The target is a bacterial adhesin.

Target sequence: MSLSSGSGDSGSASGTEGQSGADSSVPGRVQSRINVTNDGLDHIGDRHLDSTVNASQFTISESDLTNLLQNPNTVSTPVTRTIQSGNSINYVREVDAGHVVGTDKFNNYQPTSAMTVITDKYGNLVTAFPGKLK

Starting binder sequence: QSEFLKGYLKEIRMDGGIFFLETPIGTLTMIDAKDSKESFVKQLFKFFKGEEKAIEAALDLMVKMADGKDKKRIKEIKKNAKKIVEELKNQ

Predicted structure:
């Protein structure tokens, strides 16, 4: 089984039984997938792949970031936190990429291997950035 | 820390469309995503239990501390905030 087949298997394997969520309310759909949407990539591109913006900044390419977001290790990272957004809930993964991915504005712009990935209730990418969510 | 320490905010941090608000009653994290404009005001309304002064103070500080694209976005959200708060109070 290749990475793409593993991703499909990971989606199946990480059903409701695999969710870990701090709230215990994390749907299997959310834990089993990260759908890398154009809207999500645009959000990241406008804020965290643009060195003129005063924010945490990825130092890997958008192509490398897309691959990282689809990596089975990323997808299998437990969703442990939620963010309420009016009537919406967003779900947080704090991923260890295993290599430096960017700079962390809230840690004096130091390099970090940590990446926060945020998805909606359908598993669609909302945004991602270097560092941990405070 | 300024006027927000009068019981509305202890700290606010911003990181490219992501806002972390620490208050005496808890922490609120908000994301300025494509479809999130109304959601910002609704989140503040729910968080501050409809207290308009607190909502206005938070938005004012967010405008003051934001830069670039984020500042423009928050200013636009603030323009419509009073109307949205009024509508939410009538629900």
């Amino acid at each position: 089984m290749s990475l793409s087949s593993g991703s499909g298997d990971s989606g199946s394997a990480s059903g409701t039984e695999g969710q870990s969520g701090a709230d215990s309310s994390v749907p299997g759909r959310v834990q089993s997938r990260i759908n890398v949407t154009n809207d999500g990539l645009d959000h990241i591109g406008d804020r965290h792949l643009d060195s003129t913006v005063n924010a945490s900044q990825f130092t890997i390419s958008e192509s490398d970031l897309t691959n990282l977001l689809q990596n089975p290790n990323t997808v299998s990272t437990p969703v442990t936190r939620t963010i309420q957004s009016g009537n919406s809930i967003n779900y947080v993964r704090e991923v260890d990429a295993g290599h430096v991915v960017g700079t962390d504005k809230f840690n004096n712009y130091q390099p970090t291997s940590a990446m926060t990935v945020i998805t909606d209730k359908y598993g669609n990418l909302v945004t991602a950035f270097p560092g941990k969510l405070k | 820390q300024s006027e927000f320490l009068k019981g509305y905010l202890k700290e606010i941090r911003m990181d490219g469309g992501i806002f972390f608000l620490e208050t005496p009653i808890g922490t609120l994290t908000m994301i300025d995503a494509k479809d999130s404009k109304e959601s910002f005001v609704k989140q503040l309304f729910k968080f501050f239990k409809g207290e308009e002064k607190a909502i206005e103070a938070a938005l004012d500080l967010m405008v003051k501390m934001a830069d670039g694209k984020d500042k423009k976005r928050i200013k636009e959200i603030k323009k419509n905030a009073k109307k949205i708060v009024e509508e939410l109070k009538n629900q």

Every structure here is a computed model of the two proteins, and every outcome is a prediction rather than a measurement.

Problem: What happens when the starting binder takes I18→A in strand 2 and D67→L in a loop?

Solution: The variant scores below the start. One mutation trims a hydrophobic side chain and the other replaces a charge with a greasy group. Neither design settles reliably on the target, so contacts cannot explain the difference.

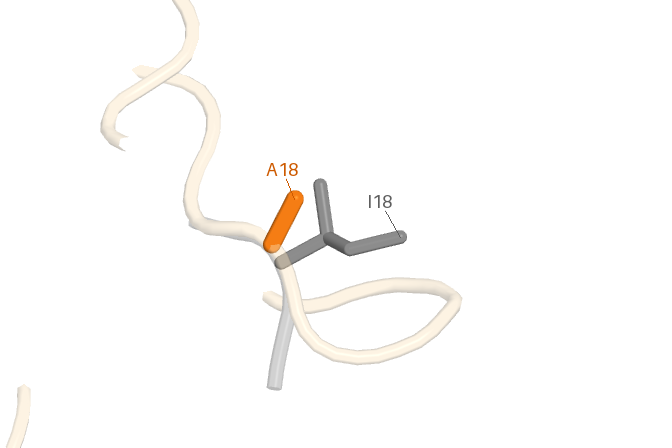
I18→A, with the old binder overlaid on the new pose, the old side chain gray and the new one orange; target residues, blue in close-ups, are too distant to appear here. In every panel, a dashed line is a polar contact in that particular model; the description keeps to bonds found in a majority of the models.

Problem: How does the start respond to G16→R in a loop and R73→M in helix 3?

Solution: The predicted effect is negative. A flexible glycine becomes a long, positive side chain while the helix gives up a charge, and the binder's placement stays uncertain.

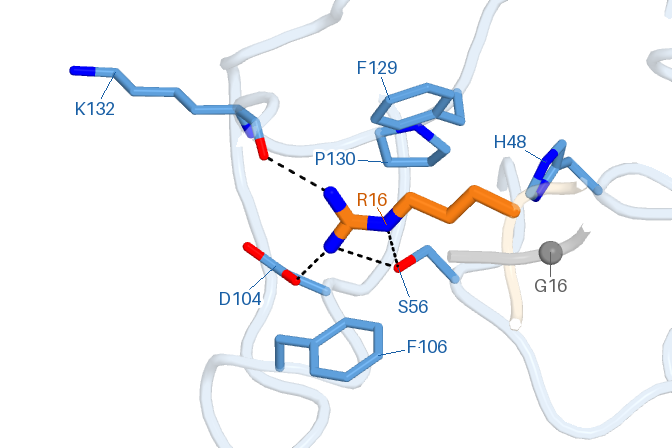
G16→R near target H48, S56, F106 and F129, with the old binder overlaid on the new pose.

Problem: What about I31→V in strand 3 with Q43→R in helix 1?

Solution: This pair is predicted to be harmful relative to the start. Valine is one carbon smaller than isoleucine and arginine adds a charge, but there is no dependable interface in which to judge either.

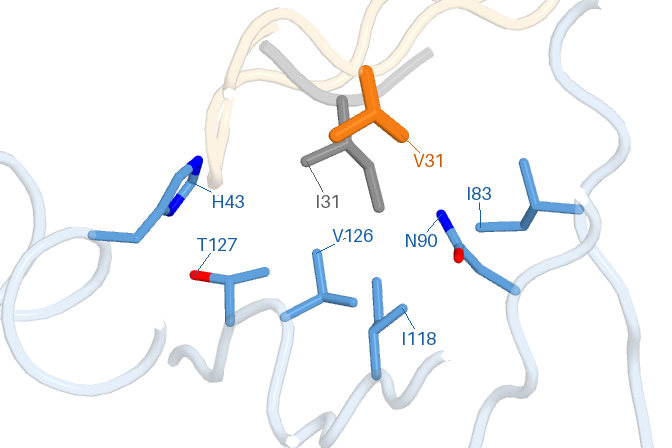
I31→V among target H43, I83, N90 and I118.

Problem: What do two neighboring loop mutations, G16→Y and G17→Y, do?

Solution: They make a poorer predicted binder than the start. Aromatic rings offer more surface than glycines at the cost of backbone freedom, and no clear binding mode emerges.

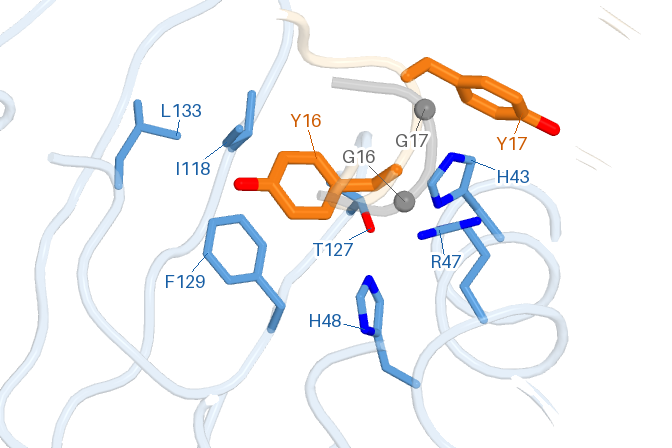
G16→Y and G17→Y near target H43, R47 and F129, with the old binder overlaid on the new pose.

Problem: How do F20→R in strand 2 and I31→F in strand 3 fare?

Solution: Together they score below the start. One strand trades a ring for a charge and the other gains a ring, with the docking still unresolved.

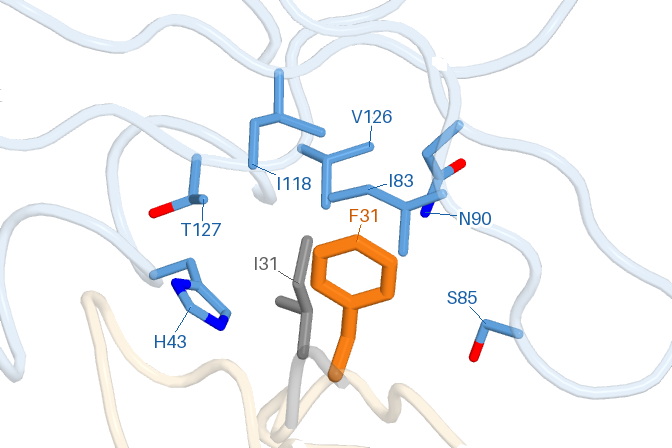
I31→F beside target H43, I83, I118 and V126.

Problem: What if F20→I in strand 2 comes with D32→Y in strand 3?

Solution: The combination is predicted to be damaging to the starting design. Position 20 stays hydrophobic and position 32 loses its charge, but the complex is too uncertain to supply a reason.

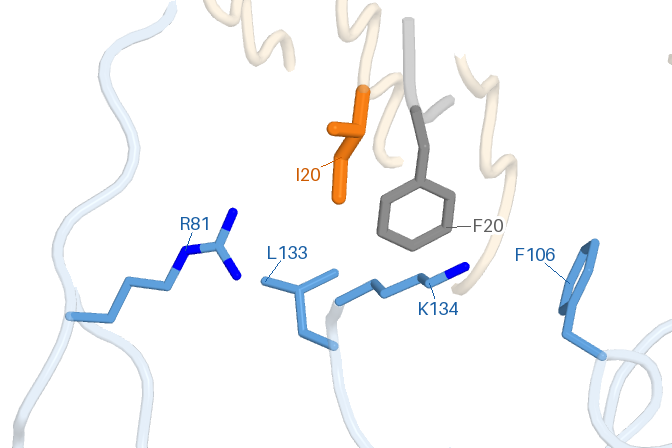
F20→I with target R81, F106, L133 and K134.

Problem: What follows from R13→Y in strand 1 and G16→N in the adjoining loop?

Solution: Against the start, the effect is predicted to be negative. Both new side chains can form hydrogen bonds, yet neither can be assigned a trustworthy partner on the target.

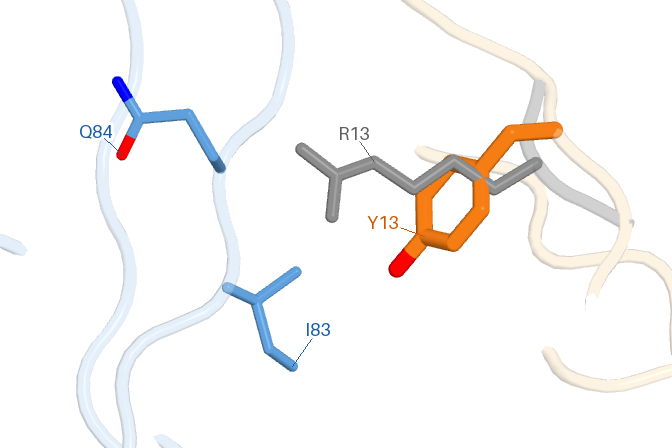
R13→Y near target I83 and Q84, with the old binder overlaid on the new pose.

Problem: How does the binder take F20→P in strand 2 and R73→W in helix 3?

Solution: This variant scores below the start, which remains the running best. Proline lacks the backbone NH used in strand pairing and may disturb the sheet, though there are no reliable contacts to consult.

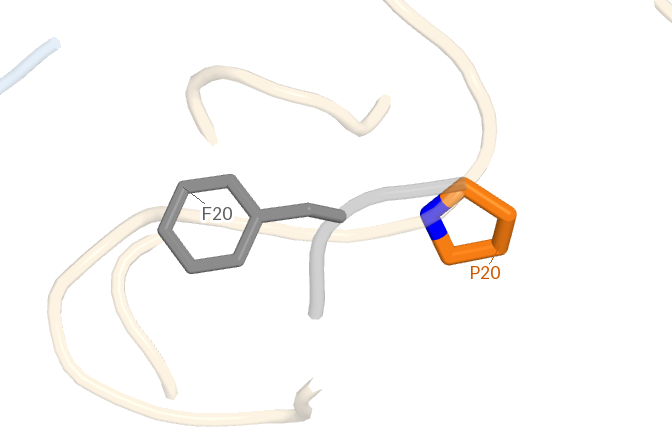
F20→P, with the old binder overlaid on the new pose and no target residue near enough to draw.

Problem: What comes of E11→Y and D15→N, both in strand 1?

Solution: The variant is a better predicted binder than the start and becomes the running best. It now adopts a defined position, in which binder N15 hydrogen-bonds to target S56 and rests against target F106 and F129. Binder Y11 makes no consistent contact.

A neutral amide plausibly suits those aromatic neighbors better than a charged aspartate. Still, the mutations arrive together, each removing a negative charge, so neither can take sole credit.

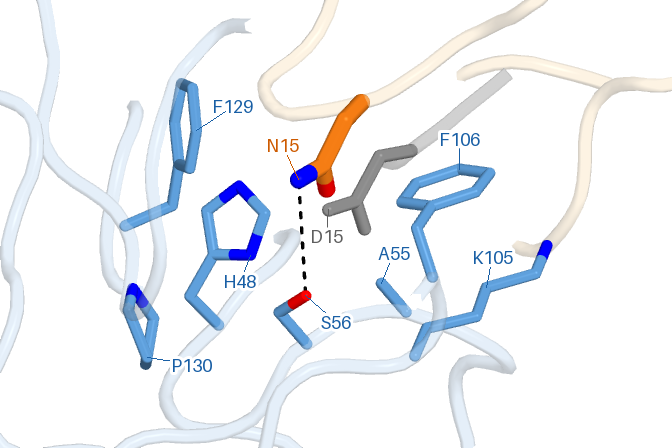
D15→N with target S56, F106 and F129.

Problem: With Y11 and N15 kept, what do T27→D in strand 3 and K34→E in a loop do?

Solution: The variant scores far above the running best, and both mutations are carried forward. Binder K34 lay against target D39 and formed a salt bridge with it, whereas E34 pairs with target R47. Position 27 has no lasting contact before or after.

The binder also shifts. Its Y11 now meets target K134, its G16 backbone hydrogen-bonds to target R47, and its I18 leans on target H43. Meanwhile, binder T29 and I31 leave target I83, and the I31 backbone loses a hydrogen bond to target S85. The charge reversal may favor this new arrangement, although its effect is not separated from that of T27→D.

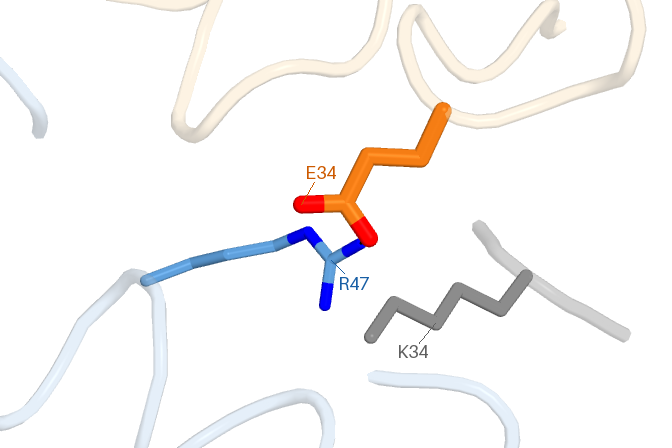
K34→E and target R47, with the old binder overlaid on the new pose.

Problem: What happens with Y11→E in strand 1 and M30→N in strand 3?

Solution: The pair is predicted to be very damaging, and the binder no longer has a well-defined placement. In the running best, binder Y11 hydrogen-bonds to the backbone of target L133 and lies against target K134. Binder M30 nestles among target I83, S85, N90 and I118, sharing a backbone hydrogen bond with target Q84.

Short, polar asparagine probably suits those isoleucines less well than methionine, but the loss of tyrosine may contribute too.

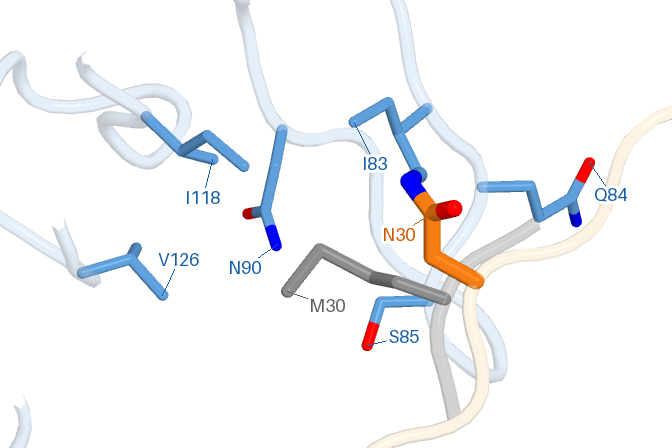
M30→N among target I83, Q84, S85, N90 and I118.

Problem: How do R13→K in strand 1 and M30→V in strand 3 compare with the running best?

Solution: They score far below it. Binder K13 keeps arginine's contact with target F106 and its hydrogen bond to the target L133 backbone, but loses target K134. Binder V30 retains target I83 and the backbone bond to Q84, while giving up S85, N90 and I118.

Elsewhere, binder F20, E22 and L28 lose packing against target I118, K134 and R81, respectively, and binder N15 gains target A55. Both mutations preserve chemical character while shortening the side chain, which suggests that reach matters at one or both positions.

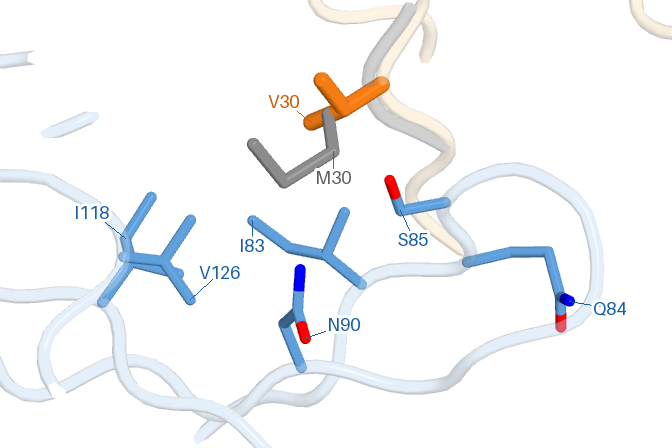
M30→V among target I83, Q84, S85, N90 and I118.

Problem: What is the effect of G26→R and L28→F, both in strand 3?

Solution: The result is a much poorer predicted binder than the running best. The backbone of binder G26 hydrogen-bonded to target R81, but R26 holds no steady contact, perhaps because the two arginines repel.

Binder F28 keeps leucine's contacts with target R81, I83 and Q84 and adds target L133 and K134. However, binder R13 loses its hold on those last two residues, and binder E22 stops packing against target K134. The larger ring may be displacing its neighbors.

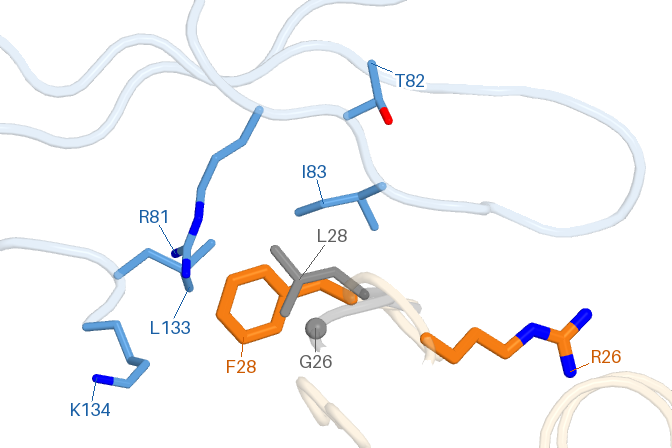
L28→F and G26→R with target R81, I83, L133 and K134.

Problem: Where do Y11→K in strand 1 and T29→E in strand 3 lead?

Solution: The predicted effect is strongly negative compared with the running best. Binder K11 loses tyrosine's contacts with target L133 and K134. Binder T29 rested on target Q84, while E29 lies against target I83 and K134, forming a salt bridge with the latter.

The binder moves, gaining contacts from its I18, I31 and D32 to target F129, S85 and H43, respectively. Its R13 lets go of target L133 and K134, and its G16 of target R47. The new salt bridge may draw the binder into a less favorable fit.

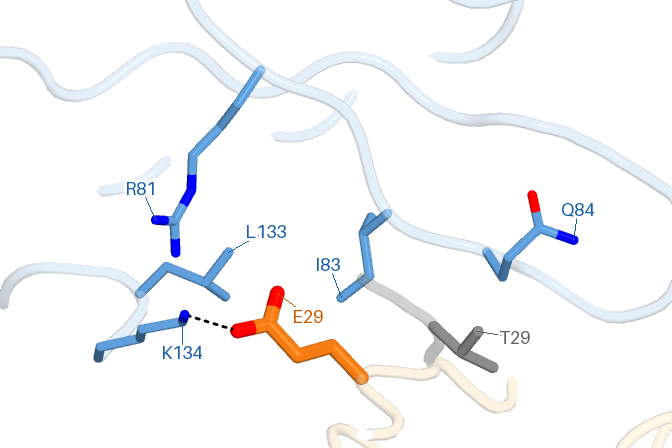
T29→E near target I83, Q84 and K134.

Problem: What if those same positions take Y11→R and T29→K?

Solution: This pair is predicted to be tolerated, about level with the running best, and is not carried forward. Binder R11 only grazes target L133 and K134. Binder K29 keeps the contact with target Q84 and adds a hydrogen bond to the target G86 backbone.

Target K134 also loses its packing with binder R13 and E22, and its salt bridge with E22. Either the new bond compensates, or these contacts matter less than they appear to.

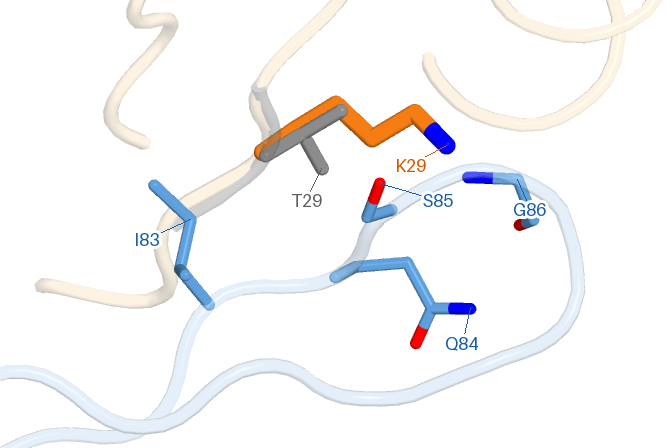
T29→K beside target I83, Q84, S85 and G86.

Problem: How does the running best respond to M14→D in strand 1 and F20→K in strand 2?

Solution: The mutations are predicted to be very harmful, leaving no dependable binding mode. Binder M14 hydrogen-bonded through its backbone to target K105, and binder F20 sat against target I83, I118, F129 and L133. Burying a charged lysine on that hydrophobic patch is likely costly, though the aspartate could also unsettle strand 1.

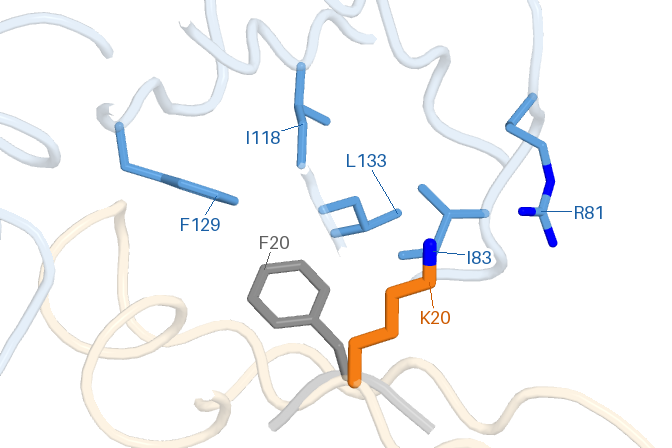
F20→K near target I83, I118, F129 and L133, with the variant overlaid on the earlier pose.

Problem: What do F20→P and E22→R do within strand 2?

Solution: The variant scores far below the running best, and its placement becomes uncertain. Proline removes the ring from the target's hydrophobic patch and may distort the strand. Binder E22 formed salt bridges with target R81 and K134, so an arginine there would face like charges. Either mutation could explain the drop.

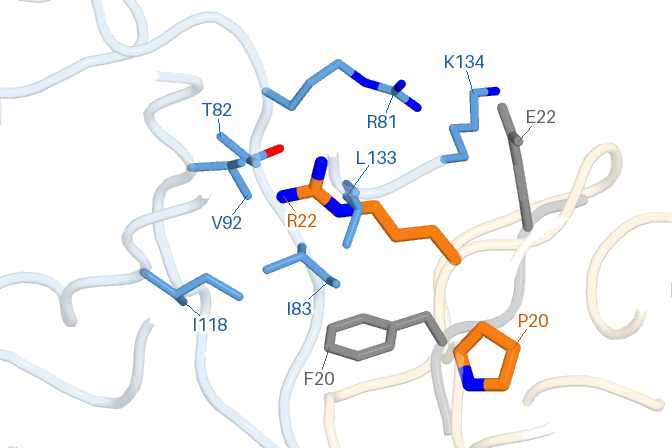
F20→P and E22→R near target R81, I83, I118 and K134, with the variant overlaid on the earlier pose.

Problem: What about Y11→K in strand 1 with G16→I in the loop?

Solution: This is a far poorer predicted binder than the running best, with no clear docking position. Binder Y11 had engaged target L133 and K134, and the binder G16 backbone had bonded to target R47. Branched isoleucine may resist a turn that glycine makes easily, but the lysine's share of the effect is unknown.

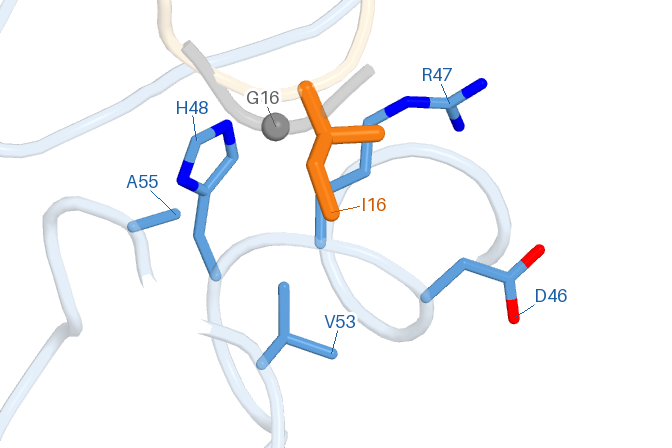
G16→I near target D46, R47, H48 and A55.

The best design overall carries E11→Y, D15→N, T27→D and K34→E. It scores far above the start and has a confidently modelled interface.

Final binder sequence: QSEFLKGYLKYIRMNGGIFFLETPIGDLTMIDAEDSKESFVKQLFKFFKGEEKAIEAALDLMVKMADGKDKKRIKEIKKNAKKIVEELKNQ

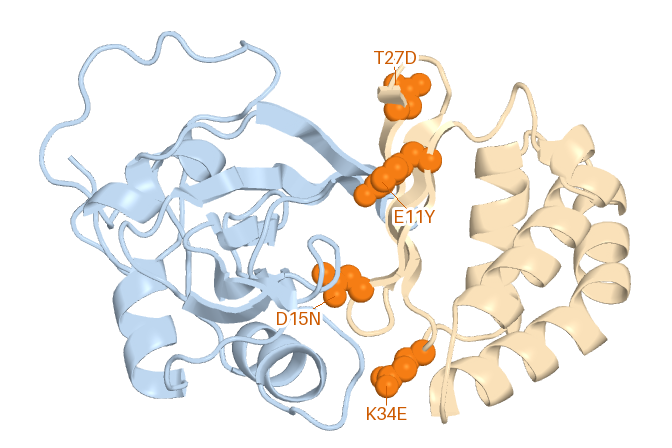
The final complex, with the target pale blue, the binder pale orange and side chains that differ from the start as orange spheres.

The predictions favor a binder that pairs its strand 3 backbone, at L28 and M30, with target Q84 and covers the hydrophobic patch around target I83 and I118. An aromatic F20, a moderately sized L28 and a long, flexible M30 appear to suit that job.

Around this center, the models favor acidic binder residues facing target bases: E22 toward R81 and K134, and D32 and E34 toward R47. They also favor a neutral N15 beside target S56 and F106, a long R13 reaching target F106 and L133, and glycine at binder position 16. Binder positions 11 and 29 allow some latitude, accepting arginine and lysine together.

Because all mutations come in pairs, single-position rules are inferences. With that caution, the predictions argue against positive charge or proline at binder position 20, shorter side chains at 30, added bulk at 16, and arginine at 22 or 26 beside target R81.